Designing an antibody against a Veillonella DUF1659 protein

One leucine, at the end of a helix in this DUF1659 domain-containing protein from Veillonella, meets several side chains of our starting antibody at once. Every structure and binding effect we discuss is computed, and none is measured.

Target: MADVAVKEVVKIQIRLDLGDKKVKNISIGIVNPELTNDDFEEVGQAVATLCAFPYKDVVRIETTTVAPQA

Starting antibody Fv: VH: QVQLVQSGGGVVQPRRSLRLSCAASGFTFSKYIMHWVRQAPGKGLEWVAVIGGRFLITYYADSVKGRFTVSRDNSKNTLYLQMNSLRAEDTSVYYCARWVTPEGSPGTPRSYFDTWGQGTLVTVSS VL: QPVLTQPPSASGSPGQRVTISCSGSSSNIGRAPVNWYQQLPGTAPKLLIYSNNKRPSGVPDRFSGSKSGTSASLAISGLQSEDEAVYYCAAASEDVDDGRVFGGGTKLTVL

Folding the sequences together gives this model.
């Protein structure tokens, strides 16, 4: 069996509603992959209060890297 | 009652550091976003930094990025501002303030500062 | 320089009505509610008006706020000597890194 290293990275983008089907993205960067969808919603709603645009949703982006063990 | 009691501050030389504290009581501290706002002598209010409640997401004014760090200890109900590489223009009264979102309005730009600490003077002088 | 523009001073006699203007842009007041803060001499700011025109508990109804387009106004009727303070408007901005934008403050003198 070949050893294969797997790295999982989870990032979130908070989307703010600009109206007319347009959005503004705020990238939070790498987050703890054990966070739940309710946690992501809480973060999104909290961050949106800091801007002049209302919260729309949050996008979870998962990247899995498979590479030979070094 | 909701209270924010500040401590720290004083007179320091340029390029030195200080840490300000803001002790909270009368509310569930970890549920609230907290800000630092400063006021130079004889001048207006200037936003400095914000920190989220449970997830500790932070943002800073351009004038302090890389020099100031906002943090909190939710087990001690305390907000902190670590100020490094201080400059004369950082001389101000520093306020901590609680950020409140109206009931039924989560995620909207309707929030405000409902409670302020008493202020802490920081003087940066040679 | 403050993003929101207020007159640096205002004055009135006891019992009179005074208004304080706050001028912004479509990127702040034009899309977000305006808050007002009162700062009495030697004290921390205090919330006076939120959501353009709402008063928190304990703020007398002689304080009122309004917003039209990219401008807001604070009105104080029945002026009292205790109203002598600096008044700041504030609003959200389009960018989280701008934080909360404030007016430069209006010093109200009660004659």
């Amino acid at each position: 069996m070949a050893d294969v290293a797997v790295k999982e990275v989870v990032k979130i983008q908070i989307r703010l509603d600009l109206g007319d089907k347009k959005v503004k993205n705020i990238s939070i960067g790498i987050v703890n992959p054990e966070l739940t969808n309710d946690d992501f919603e809480e973060v999104g709603q909290a961050v949106a209060t800091l801007c002049a645009f209302p919260y729309k949703d949050v996008v979870r982006i998962e990247t899995t890297t498979v590479a030979p063990q070094a | 009652q909701v209270q924010l009691v500040q401590s720290g501050g004083g007179v320091v030389q340029p390029r030195r550091s200080l840490r300000l504290s803001c002790a909270a009581s009368g509310f569930t501290f970890s549920k609230y976003i907290m800000h630092w706002v400063r006021q130079a002598p004889g001048k207006g209010l200037e936003w400095v930094a914000v920190i989220g409640g449970r997830f500790l997401i932070t943002y800073y004014a351009d004038s302090v990025k890389g020099r100031f760090t906002v943090s909190r200890d939710n087990s001690k109900n305390t907000l902190y501002l670590q100020m490094n590489s201080l400059r004369a223009e950082d001389t101000s009264v520093y306020y901590c303030a609680r950020w409140v979102t109206p009931e039924g309005s989560p995620g909207t730009p309707r929030s405000y500062f409902d409670t302020w600490g008493q202020g802490t003077l920081v003087t940066v002088s040679s | 320089q403050p993003v929101l523009t207020q007159p640096p001073s205002a004055s009135g006699s006891p019992g009179q009505r005074v208004t304080i203007s706050c001028s912004g842009s479509s990127s702040n007041i034009g899309r977000a509610p305006v808050n007002w803060y009162q700062q009495l001499p030697g004290t921390a700011p205090k919330l006076l008006i939120y959501s353009n025109n709402k008063r928190p508990s304990g703020v007398p109804d002689r304080f009122s706020g309004s917003k039209s387009g990219t401008s807001a106004s604070l009105a104080i009727s029945g002026l009292q000597s205790e109203d002598e303070a600096v008044y700041y408007c504030a609003a959200a901005s389009e960018d989280v890194d701008d934080g909360r934008v404030f007016g430069g403050g209006t010093k109200l003198t009660v004659l």

Numbering runs sequentially along each chain. That leucine is target L50. The heavy chain covers its helix, while the light chain meets the following loop around target A52. Each design mutates the best sequence so far, the parent sequence.

1. We begin in light-chain CDR-L3, with S to T at position 93. The mutation is predicted to boost binding and is carried forward. The backbone hydrogen bond to target A52 persists, and light-chain V96 gains contact with target L50. Threonine's branched side chain may steady the loop.

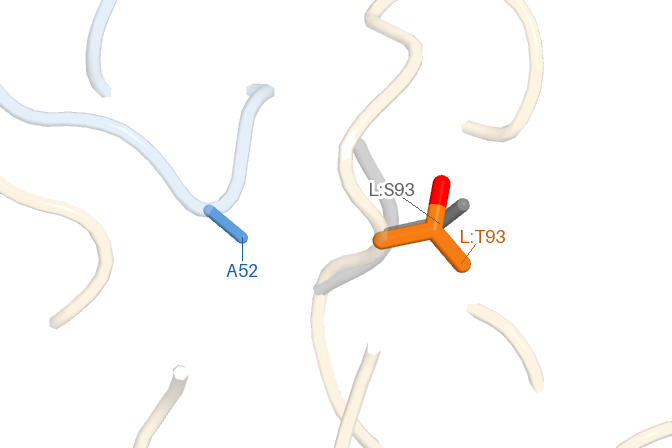
Light-chain S to T at position 93 beside target A52, with the old side chain gray, the new one orange and target residues blue. Throughout, dashed lines are the polar contacts of just the one model drawn; a bond that most other predictions lack is treated as absent in the text.

2. Next come heavy-chain F to H at position 55 and light-chain G to V at position 99. The modelled interface deteriorates sharply, leaving no reliable pose. The phenylalanine, in CDR-H2, rests against target L35, D39, E42 and V43; the glycine only grazes target L50. Histidine may be too polar, or valine too bulky.

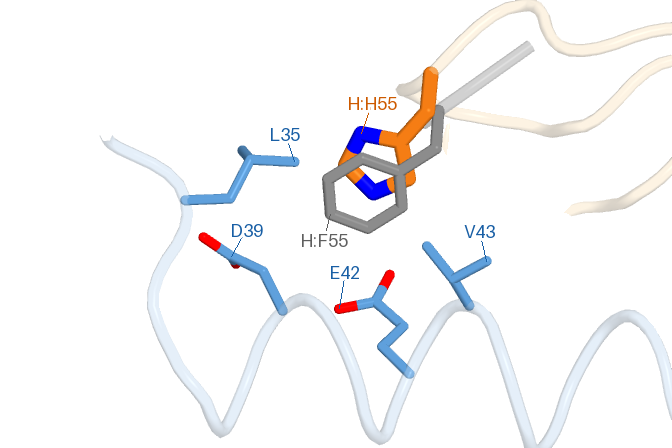
Heavy-chain F to H at position 55, overlaid on the parent's pose, with target L35, D39, E42 and V43.

3. In light-chain CDR-L1, S to I at position 27 is predicted to be severely damaging, and the antibody cannot be placed with confidence. The serine hardly reaches target A52, so contacts do not explain this result.

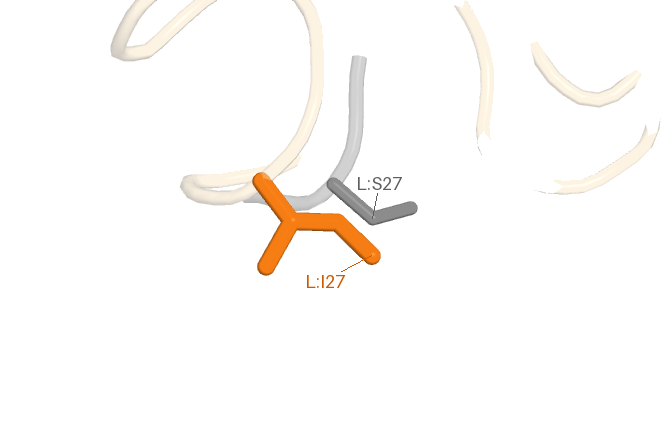
Light-chain S to I at position 27, overlaid on the parent's pose, with no target residue close enough to draw.

4. We pair heavy-chain W to S at position 99 with light-chain R to Y at position 31. Predicted binding falls steeply, and no dependable pose emerges. In the parent sequence, the CDR-H3 tryptophan hydrogen-bonds to target T49 and covers L50, while the arginine lies against target A52 and F53. Losing the large ring is a plausible cause, though not an isolated one.

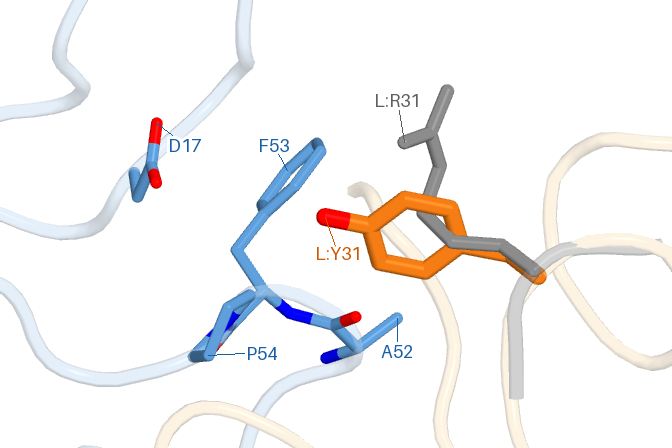
Light-chain R to Y at position 31, overlaid on the parent's pose, with target D17, A52, F53 and P54.

5. Now the heavy chain takes I to A at position 33 and T to P at position 108. Together they are predicted to diminish binding greatly, with no trustworthy pose. The CDR-H1 isoleucine contacts target A46, and the threonine brushes target A48 and T49. Alanine may leave a cavity, or proline may distort CDR-H3.

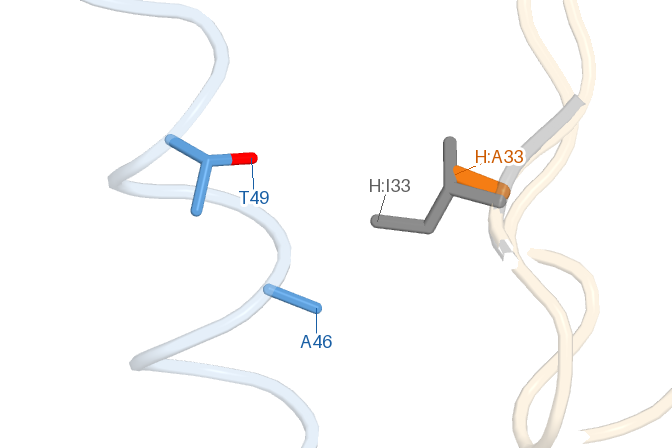
Heavy-chain I to A at position 33, overlaid on the parent's pose, with target A46 and T49.

6. Take heavy-chain I to M at position 33 and Y to F at position 59. The modelled interface improves, and both mutations enter the parent sequence. Methionine keeps target A46 and adds L50. Phenylalanine keeps target L50 and adds I26 and V47, a nonpolar patch that may suit a ring without a hydroxyl. We cannot divide the credit.

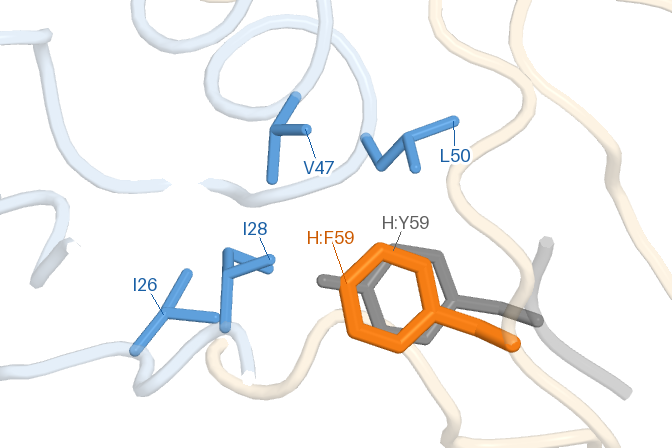
Heavy-chain Y to F at position 59, with target I26, I28, V47 and L50.

7. Heavy-chain W to F at position 99, with light-chain A to N at position 32, is predicted to be strongly damaging. Phenylalanine still covers target T49 and L50, but lacks the ring NH to hydrogen-bond with T49. Asparagine retains target A52, while light-chain A92 loses target C51 and A52. Either the missing bond or crowding at the loop could be responsible.

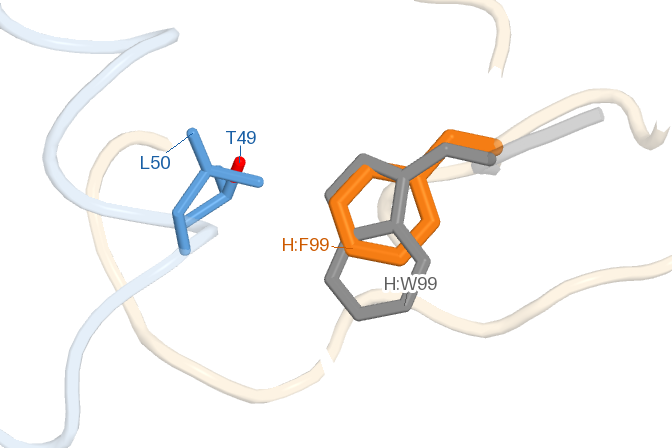
Heavy-chain W to F at position 99, with target T49 and L50.

8. We combine heavy-chain V to I at position 50 with light-chain V to D at position 96. The modelled interface deteriorates badly, and the pose becomes uncertain. Both valines contact target L50, and the light-chain one also meets target I26. Burying a charge there is probably costly, though the larger isoleucine may contribute.

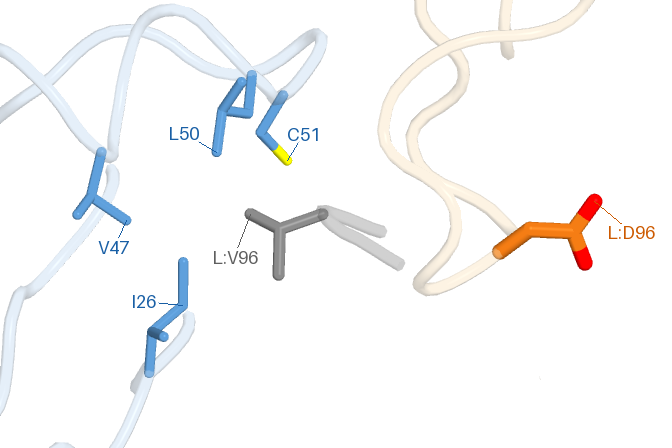
Light-chain V to D at position 96, overlaid on the parent's pose, with target I26, V47, L50 and C51.

9. In heavy-chain CDR-H3, S to Y at position 111 is predicted to diminish binding. Tyrosine presses against target T49, which serine only skims, but light-chain A92 loses target A52. The bulky ring may displace neighboring contacts.

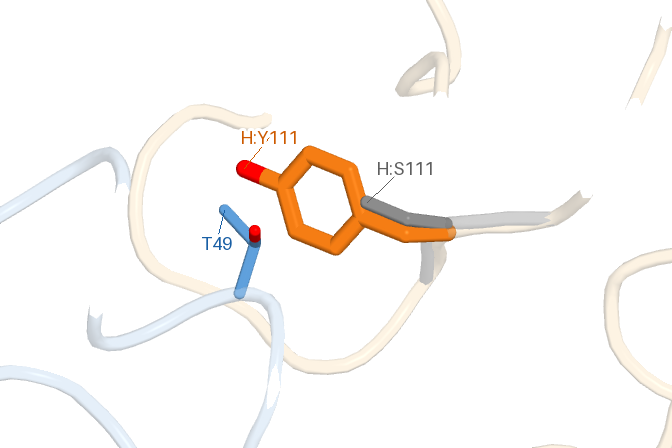
Heavy-chain S to Y at position 111, with target T49.

10. Heavy-chain G to L at position 52 and light-chain D to N at position 95 are together predicted to be advantageous, giving a new parent sequence. Glycine has no stable target contact, whereas leucine reaches target V43, A46 and V47, apparently filling a nonpolar gap. Asparagine gives up the aspartate's salt bridge to target K24 and only grazes L50 and C51.

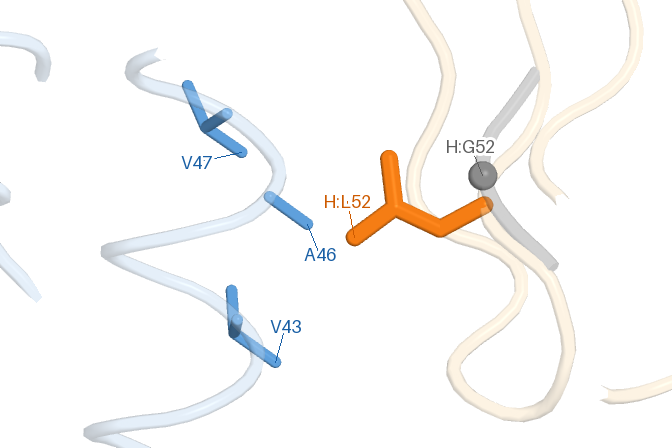
Heavy-chain G to L at position 52, with target V43, A46 and V47.

11. With heavy-chain V to F at position 50 and light-chain A to V at position 92, the modelled interface deteriorates. Phenylalanine keeps target L50, and valine adds L50 to its contacts with target C51 and A52. However, heavy-chain F59 loses L50, and light-chain R100 loses its hydrogen bond to the target T49 backbone. The area seems overfilled.

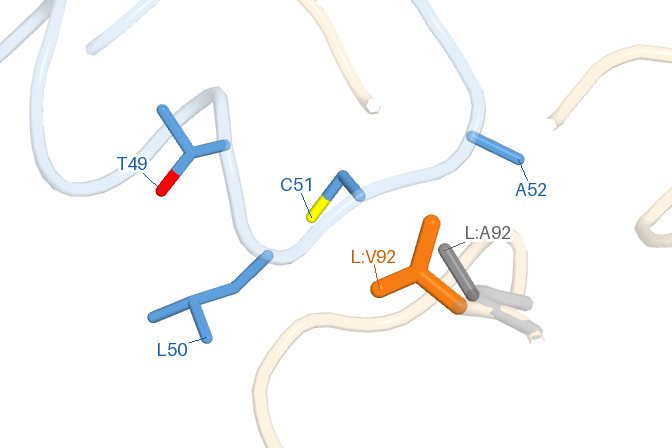
Light-chain A to V at position 92, with target T49, L50, C51 and A52.

12. Reversing an earlier mutation, light-chain N to D at position 95 is predicted to be tolerated, without gain, so asparagine stays. Either residue just brushes target L50 and C51, and the salt bridge does not return. This points to heavy-chain L52 as the source of the gain in design 10.

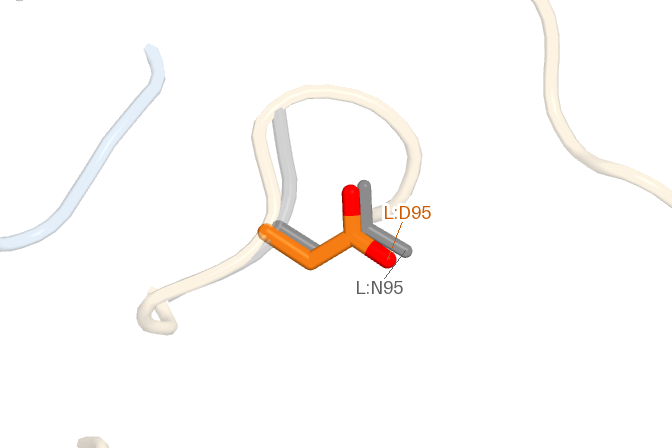
Light-chain N to D at position 95, with no target residue close enough to draw.

13. Heavy-chain M to L at position 33 leaves predicted binding about the same, and methionine stays. Leucine holds target A46 but loses L50, suggesting that this extra reach matters little here.

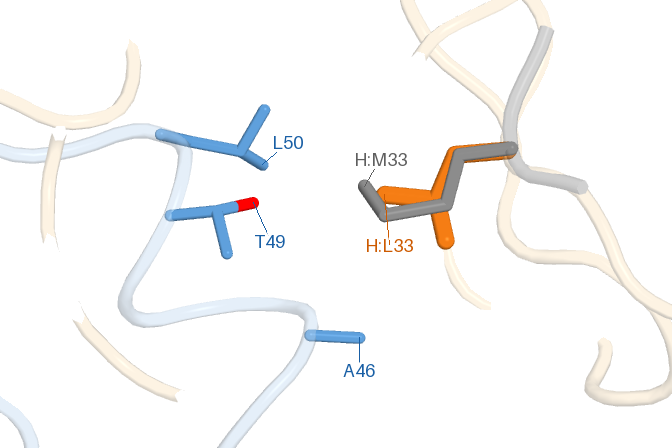
Heavy-chain M to L at position 33, with target A46, T49 and L50.

14. In heavy-chain CDR-H3, G to P at position 107 is predicted to be neutral and is not adopted. Proline, which has no backbone NH, loses glycine's backbone hydrogen bond with target Y55. Heavy-chain P109 gains target C51, perhaps compensating.

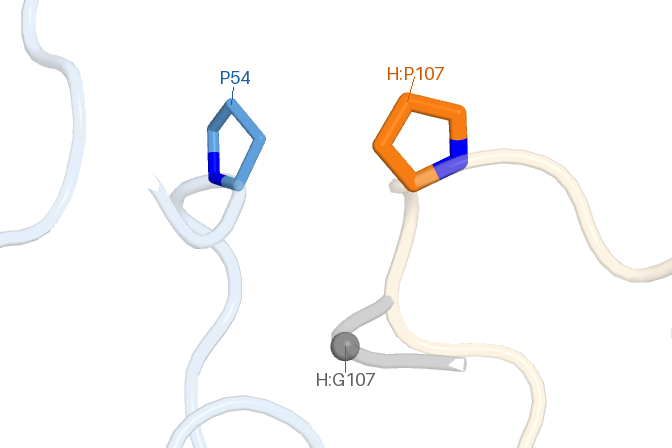
Heavy-chain G to P at position 107 near target P54, with the old binder overlaid on the new pose.

15. Heavy-chain F to Y at position 55 and S to A at position 111 leave the modelled interface no better or worse, so the parent sequence stands. Tyrosine preserves the ring's contacts and adds hydrogen bonds to target D39 and E42, while alanine settles against target T49. The new bonds may merely replace bonds to water.

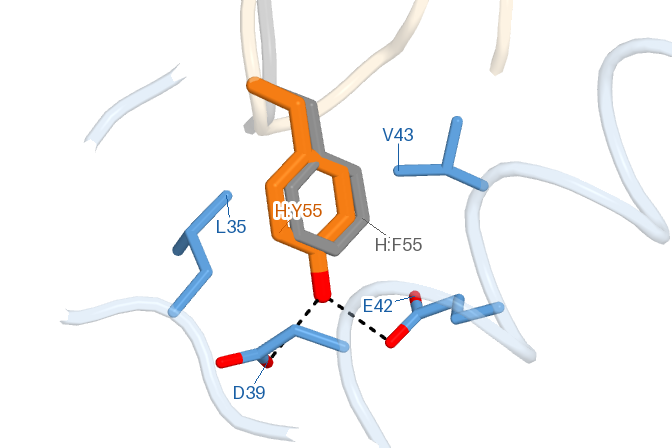
Heavy-chain F to Y at position 55, with target L35, D39, E42 and V43.

16. In light-chain CDR-L1, R to E at position 31 is predicted to be tolerated, with no advantage, and arginine stays. Glutamate keeps target F53 but loses A52, while light-chain V96 gains target C51. Charge appears unimportant at this position.

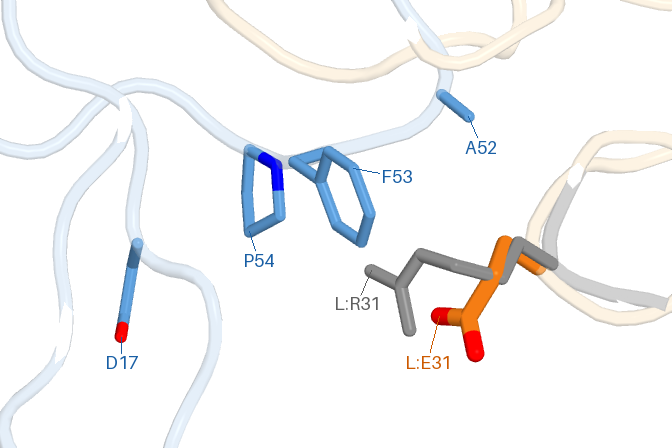
Light-chain R to E at position 31, with target D17, A52, F53 and P54.

17. Heavy-chain R to T at position 54 and F to R at position 59 barely alter predicted binding and are not kept. Threonine loses the salt bridges to target D39 and E42. The new arginine retains target L50, trading I26, I28 and V47 for a hydrogen bond to the target S27 backbone. These effects may offset each other.

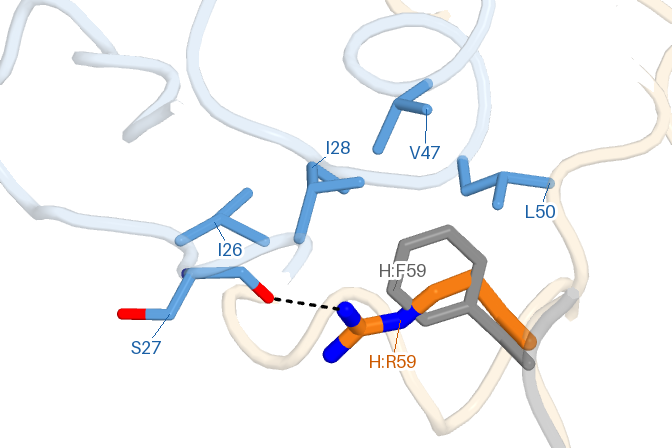
Heavy-chain F to R at position 59, with target I26, S27, I28, V47 and L50.

The best overall is design 10, with a confidently modelled interface and predicted binding far better than the start. It carries heavy-chain M33, L52 and F59, and light-chain T93 and N95.

Final sequence: VH: QVQLVQSGGGVVQPRRSLRLSCAASGFTFSKYMMHWVRQAPGKGLEWVAVILGRFLITFYADSVKGRFTVSRDNSKNTLYLQMNSLRAEDTSVYYCARWVTPEGSPGTPRSYFDTWGQGTLVTVSS VL: QPVLTQPPSASGSPGQRVTISCSGSSSNIGRAPVNWYQQLPGTAPKLLIYSNNKRPSGVPDRFSGSKSGTSASLAISGLQSEDEAVYYCAAATENVDDGRVFGGGTKLTVL

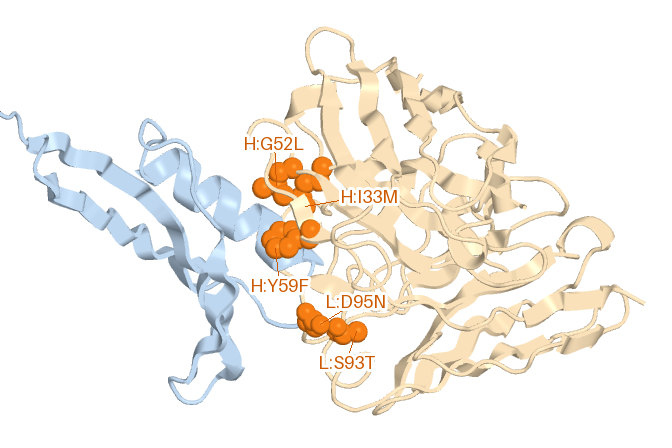
The final complex, with the target pale blue, the antibody pale orange and side chains differing from the start as orange spheres.

What does this target want? The predictions favor close nonpolar cover of its helix: leucine at heavy-chain 52 against target V43, A46 and V47, methionine or leucine at heavy-chain 33, and phenylalanine or tyrosine at heavy-chain 55. Around target L50, they favor keeping heavy-chain V50, W99 and F59 and light-chain V96, although replacements there are tested only in pairs and arginine at 59 is tolerated in one. At the target's loop, they favor light-chain T93, with its backbone bond to A52, and alanines at light-chain 32 and 92.

Extra polar contacts bring no clear predicted benefit. The predictions argue against isoleucine at light-chain 27 and tyrosine at heavy-chain 111 and, less certainly, against added bulk or buried charge beside target L50.